# Nanobody mutations at the surface of SrrA

The nanobody covers a helical face of the transcriptional regulatory protein SrrA, where aromatic and polar side chains lie together, along with nearby loops and the acidic N-terminal stretch of the sequence shown.

Target: MIETDKSLVYGKLQISPESRTVYADEQEVVITRMEFDVLYFLASNSDIAFTREQIYDAVSKDDYSGGAYIIRDIIYRLWAKLKITNIRTLHGYGYKFCIDHEKNNAMS

Starting nanobody: QLQLVESGGGLVQAGGSMRLSCAASGSIVYSVMGWHRQAPGKQRELVAAILMRLTYYDDSVKGRFTISRDNTKNTVYLQMNSLKVEDTAVYYCARLEKFLGDAAYWGQGTQVTVSS

This is the structural model for those sequences.
Amino acid sequence: MIETDKSLVYGKLQISPESRTVYADEQEVVITRMEFDVLYFLASNSDIAFTREQIYDAVSKDDYSGGAYIIRDIIYRLWAKLKITNIRTLHGYGYKFCIDHEKNNAMS
Amino acid sequence: QLQLVESGGGLVQAGGSMRLSCAASGSIVYSVMGWHRQAPGKQRELVAAILMRLTYYDDSVKGRFTISRDNTKNTVYLQMNSLKVEDTAVYYCARLEKFLGDAAYWGQGTQVTVSS
């Protein structure tokens, strides 16, 4: 019957919104619901820059304290748990999920 | 295939209010959903979009229109207040590929007519 939200695959990273699961290198990585929502928000809108406030507005409910600053902590946890380079910091602005590895991984 | 069915359109006097509904045939929890409109002789244009709780509004409707969603009913709403004759159009529900991007799926549309 019904098409649902799409699973995303970026190299070794697999993000499944139906089960709210994430695989890195074919191994499931346990992340929180808010971490998943931030990850999927960015990855499903790849190459679009979002401010911390936009990300926070998308994923949080009104009853959260601390405002948009929690997004920095969530991104840090995603980096640590997933070992990915796709989420790029735009200093003074926010974050973007990049799929162009040449820009993000260029090293001499 | 995702199906989108709009309802709630009709005739309304200028200054009035109307609420449009868009029932989706599947989960839209993480989808980018939008309302577009097409006035006679004009191109279809994005009016409002929602991605989770993040919203966007075209300047022509900001402050008057509110997009919202009920994920338990797989339904997106457009509350239209302070309606103007220039809001007359066919309104289409859409699922977008990315936030403020191109539509991948369209509903069949619902007519909104604002009389002076």

All structures and binding changes here are computed, and none is confirmed by measurement. Residues are numbered sequentially along each chain, without an antibody numbering scheme. Each design mutates the current lead, initially the starting nanobody, and is compared with it.

## 1. L51I+L54R

What happens when two CDR2 leucines become isoleucine and arginine?

Result: Predicted binding is much weaker. Both leucines rested against target Phe41, and Leu54 also met target Phe50, Gln54 and Ala58. The variant cannot be placed reliably. A charge may suit this largely nonpolar patch poorly.

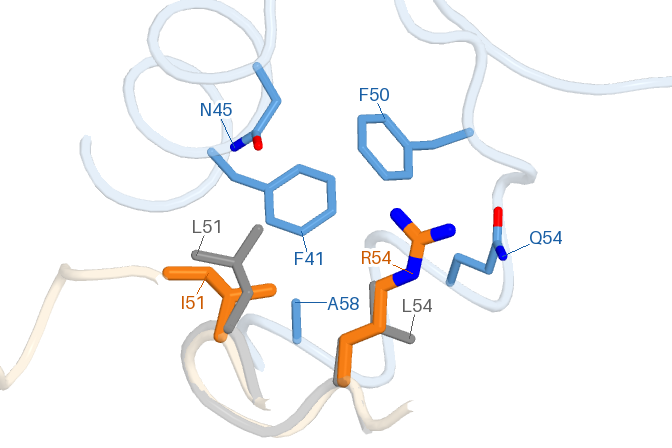
L51I+L54R laid onto the lead's pose near target Phe41 and Ala58, with old side chains gray, new ones orange and target residues blue. Dashes in these pictures mark polar contacts in a single prediction; the text goes by what most predictions agree on, which may be fewer bonds.

## 2. S31N+R95S

How does asparagine in CDR1 fare with serine in CDR3?

Result: Computed binding goes down. Ser31 hydrogen-bonded to target Asp5 through backbone and side chain, whereas Asn31 only grazes target Lys6. Binder Val29 and Tyr30 also lose their backbone bonds to Asp5, suggesting a disturbed loop. Ser95 gives up arginine's faint contacts.

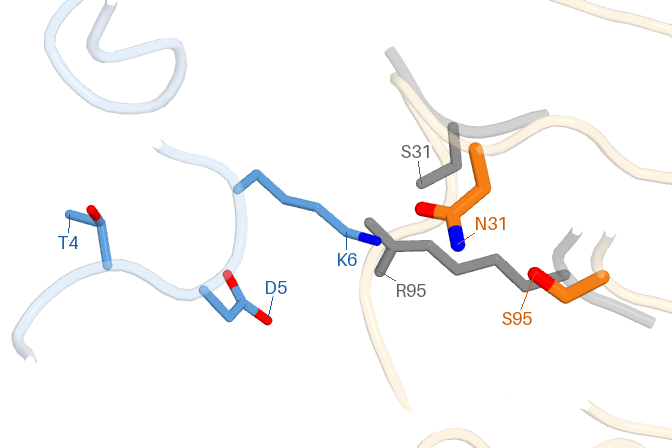
S31N+R95S beside target Thr4, Asp5 and Lys6.

## 3. I28Y+R95D

What does a new aromatic ring do alongside a charge reversal?

Result: The pair is predicted to diminish binding sharply. Ile28 and Arg95 only brushed the target's N-terminal stretch, and no dependable complex emerges. Aspartate might be repelled by that acidic region, although tyrosine's bulk could also matter.

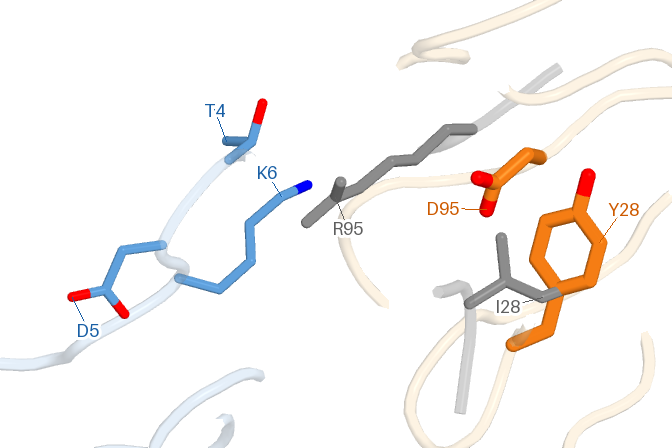
I28Y+R95D with target Thr4, Asp5 and Lys6.

## 4. Y30V+V32L

What if one CDR1 side chain shrinks and another grows?

Result: This design is far less likely to bind, by the model. Tyr30 lay against target Pro17, Phe36 and Tyr40 and hydrogen-bonded to Asp37, while binder Val32 hardly met the target. The new arrangement is uncertain, but valine probably cannot span the tyrosine's site.

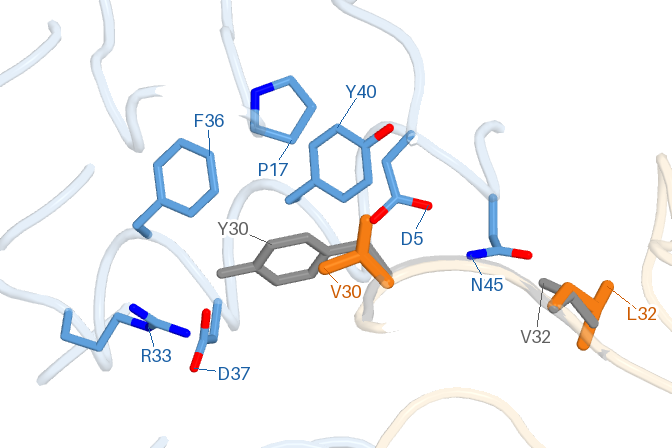
Y30V+V32L overlaid on the lead's pose near target Pro17, Asp37, Tyr40 and Asn45.

## 5. I28T+L51I

How does threonine in CDR1 combine with isoleucine in CDR2?

Result: Predicted binding is stronger, and this becomes the current lead. Position 28 still skims target Asp5 and position 51 still rests on target Phe41, so the contacts do not explain the gain. Since L51I is tolerated here, L54R is the likelier problem in design 1.

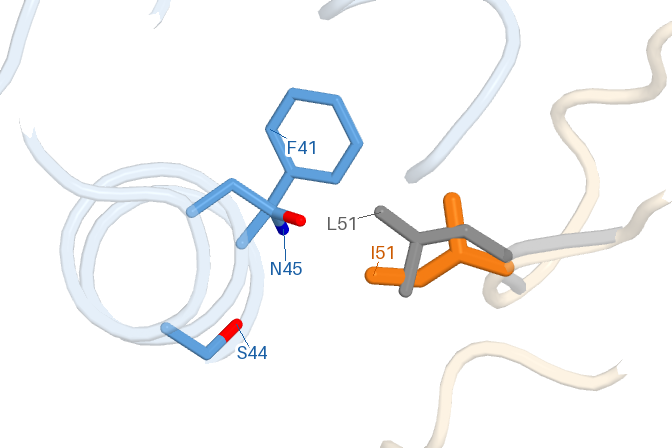
L51I beside target Phe41, Ser44 and Asn45.

## 6. V29F+Y105R

What follows from phenylalanine in CDR1 and arginine in CDR3?

Result: Computed binding goes up, and both mutations join the current lead. Hydrogen bonds disappear from binder position 29 to target Asp5, and from binder positions 2 and 105 to target Glu3. However, binder Met52 gains packing against target Tyr40. That contact may contribute, as may arginine's charge near Glu3, but neither mutation is tested alone.

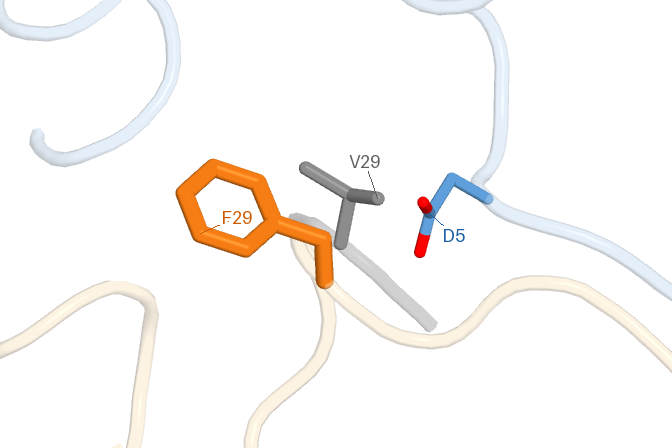
V29F next to target Asp5.

## 7. K98S+F99T

How do two small hydroxyl side chains fare in CDR3?

Result: They are predicted to diminish binding greatly. Lys98 lay along target Asn45 and Ile48 and hydrogen-bonded to Ser46, while binder Phe99 leaned on target Phe50. The model finds no convincing placement, perhaps because the shorter replacements cannot cover this loop.

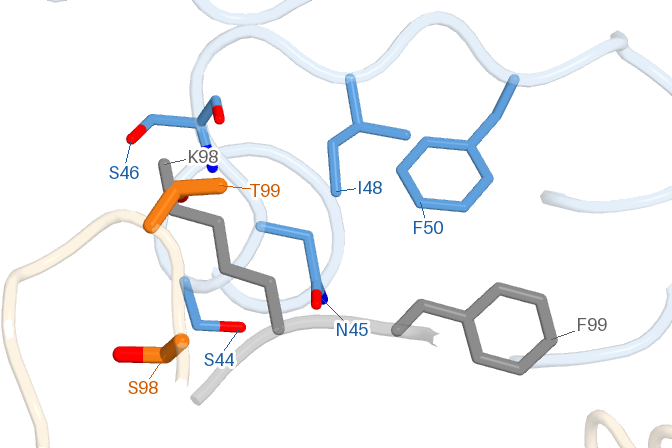
K98S+F99T superimposed on the lead's pose near target Asn45, Ser46, Ile48 and Phe50.

## 8. G26E+L54I

What if glycine becomes glutamate and leucine becomes its isomer?

Result: Computed binding drops steeply. Gly26 grazed target Ile2 and Thr4, and Leu54 fitted against target Phe41, Gln54 and Ala58. No reliable geometry remains. Added acid near the target's acidic stretch, or altered branching at binder position 54, could be responsible.

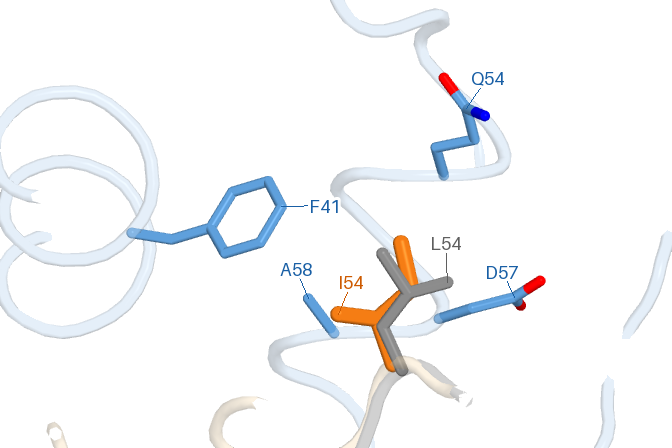
L54I with target Phe41, Gln54 and Ala58.

## 9. Y30P+S31G

What do proline and glycine do side by side in CDR1?

Result: By the model, binding is far less likely. Both original residues made backbone hydrogen bonds to target Asp5. The variant's position is unresolved, but proline lacks a backbone NH and glycine lacks serine's hydroxyl, so this network probably suffers.

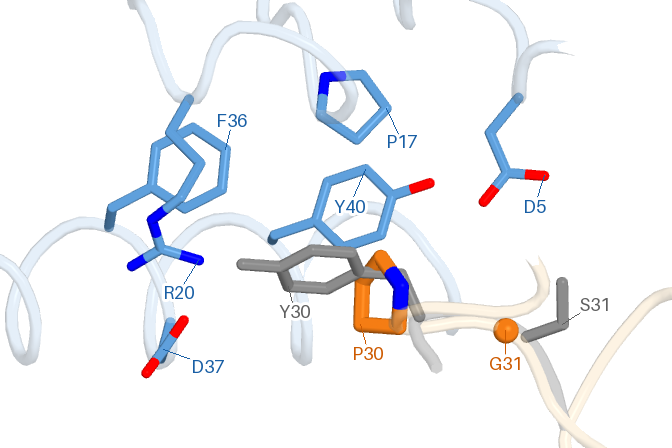
Y30P+S31G near target Asp5, Arg20, Asp37 and Tyr40.

## 10. F29L+L54F

What happens when phenylalanine and leucine trade places?

Result: Predicted binding is much weaker. Position 29 stays marginal, and Phe54 keeps leucine's partners. Elsewhere, binder Met52, Lys98 and Phe99 lose packing against target Ala58, Asn45 and Phe50, respectively. The larger ring may nudge the interface out of alignment.

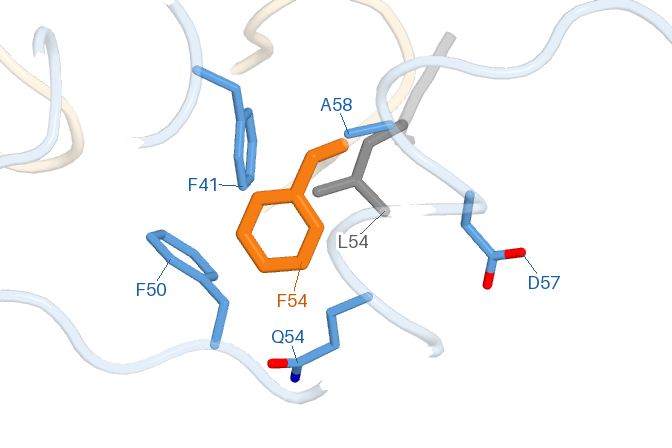
L54F among target Phe41, Phe50, Gln54 and Ala58.

## 11. S31Y+K98A

How does enlarging serine while trimming lysine turn out?

Result: Computed binding goes far down, with no trustworthy complex. The mutations remove the side chains that hydrogen-bonded to target Asp5 and Ser46. Tyrosine may crowd the first site, and alanine has no polar side chain to offer the second.

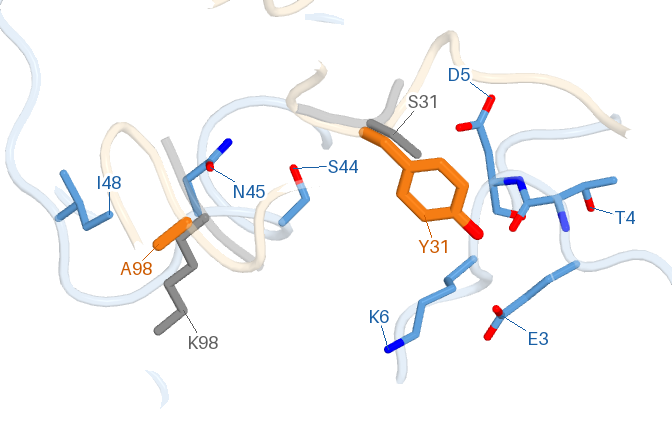
S31Y+K98A laid onto the lead's pose near target Asp5, Asn45 and Ile48.

## 12. M52V+E97H

What comes of valine in CDR2 with histidine in CDR3?

Result: The design is predicted to bind much more weakly. Met52 reached target Asp37, Tyr40, Phe41 and Ala58, whereas Glu97 only brushed target Ser44. The new contacts are uncertain, though valine's short reach is a plausible cause.

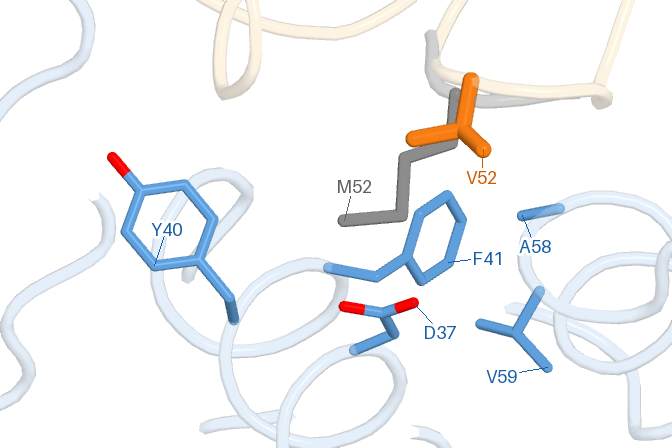
M52V overlaid on the lead's pose near target Asp37, Tyr40, Phe41 and Ala58.

## 13. M52Y+L54V

What if CDR2 gains bulk at one position and sheds it at another?

Result: This is predicted to diminish binding severely. Met52 and Leu54 both pressed against target Phe41 and Ala58, and their replacements yield no settled orientation. The shared patch seems sensitive to side-chain shape.

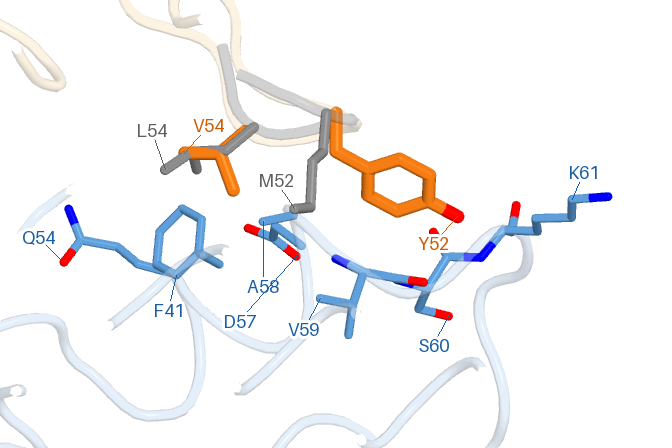
M52Y+L54V superimposed on the lead's pose near target Phe41, Gln54 and Ala58.

## 14. Y30F+M52F

How does phenylalanine fare in both CDR1 and CDR2?

Result: Predicted binding is far weaker. Lacking tyrosine's hydroxyl, Phe30 loses the hydrogen bonds to target Arg20 and Asp37, and it no longer meets target Phe36. Phe52 keeps target Phe41 and Ala58 but loses Asp37 and Tyr40. Either set of losses could matter.

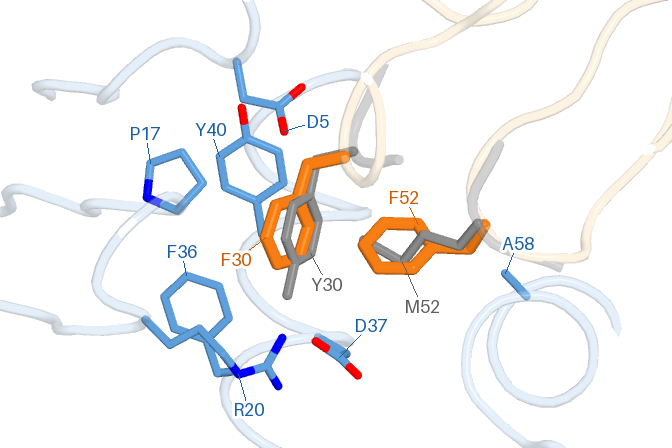
Y30F+M52F with target Arg20, Phe36, Asp37, Tyr40 and Ala58.

## 15. Y30L+R95Y

What do leucine in CDR1 and tyrosine in CDR3 bring?

Result: Computed binding falls sharply. Leu30 keeps target Pro17 and Tyr40 but none of tyrosine's hydrogen bonds. The current lead's salt bridge from Arg95 to target Glu3 vanishes, and binder Ser31 loses a bond to target Asp5. Nonpolar packing apparently cannot replace these polar links.

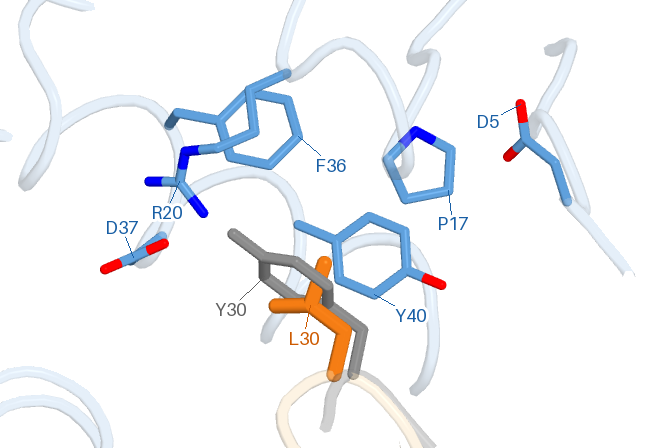
Y30L beside target Asp5, Pro17, Asp37 and Tyr40.

## 16. S31Q+M52I

How does a longer polar residue pair with a branched nonpolar one?

Result: The model rates binding as much less likely. Ser31 bonded to target Asp5, and Met52 nestled against target Tyr40 and Phe41. With no credible structure, one can only infer that glutamine may be too long, or isoleucine too short and branched.

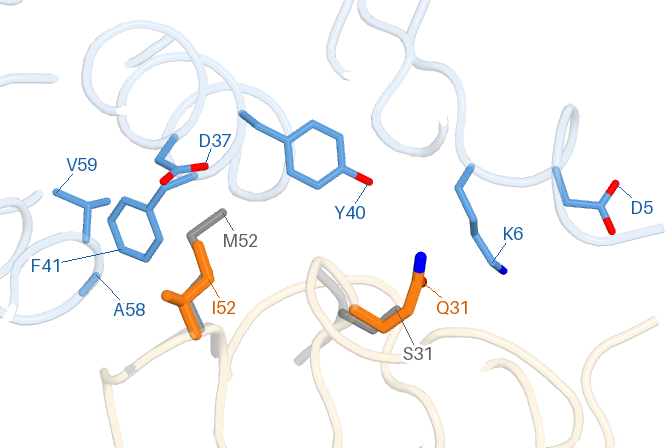
S31Q+M52I near target Asp5, Tyr40, Phe41 and Ala58.

## 17. T28L+F99L

What happens with new leucines in CDR1 and CDR3?

Result: Predicted binding is weaker. Leu28 adds packing against target Thr4, and Leu99 preserves phenylalanine's contacts with target Asn45 and Phe50. Binder Lys98, however, loses a hydrogen bond to target Ser46, which may outweigh the added contact.

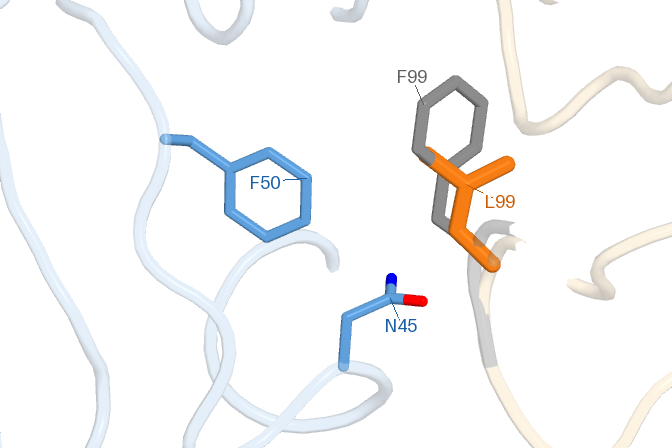
F99L beside target Asn45 and Phe50.

## The overall lead

The best design carries I28T+V29F+L51I+Y105R, from designs 5 and 6. Its predicted binding is much stronger than the starting nanobody's, and its interface is modelled with confidence.

Final nanobody: QLQLVESGGGLVQAGGSMRLSCAASGSTFYSVMGWHRQAPGKQRELVAAIIMRLTYYDDSVKGRFTISRDNTKNTVYLQMNSLKVEDTAVYYCARLEKFLGDAARWGQGTQVTVSS

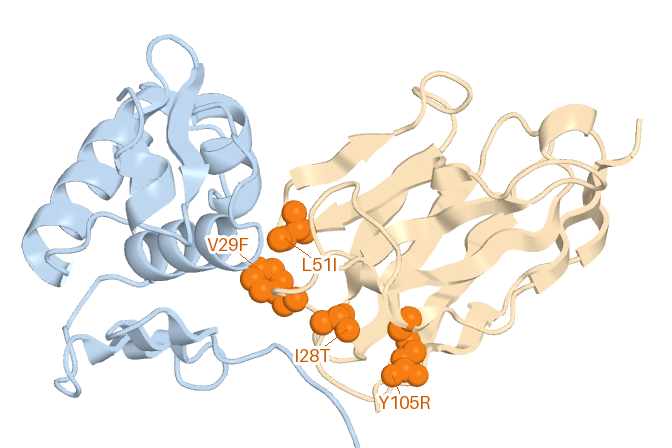
The final complex, with SrrA pale blue, the nanobody pale orange and side chains that differ from the start as orange spheres.

## What SrrA wants from a binder

Because the mutations come in pairs, preferences at single positions are inferences.

In CDR1, the predictions favor Tyr30, whose ring meets target Pro17, Phe36 and Tyr40 while its hydroxyl reaches Arg20 and Asp37. Small, polar Ser31 holds target Asp5.

In CDR2, they favor nonpolar side chains of particular shapes around target Phe41 and Ala58: isoleucine or leucine at 51, flexible methionine at 52 and leucine at 54.

In CDR3, they favor long, hydrogen-bonding Lys98 at target Ser46, hydrophobic Phe99 on target Phe50, and arginines at 95 and 105 near target Glu3.

Binder positions 28 and 29 appear to allow some variation. The predictions argue against replacing Tyr30, enlarging Ser31, reshaping Met52 or Leu54, shortening Lys98, or adding negative charge beside the target's acidic N-terminal stretch.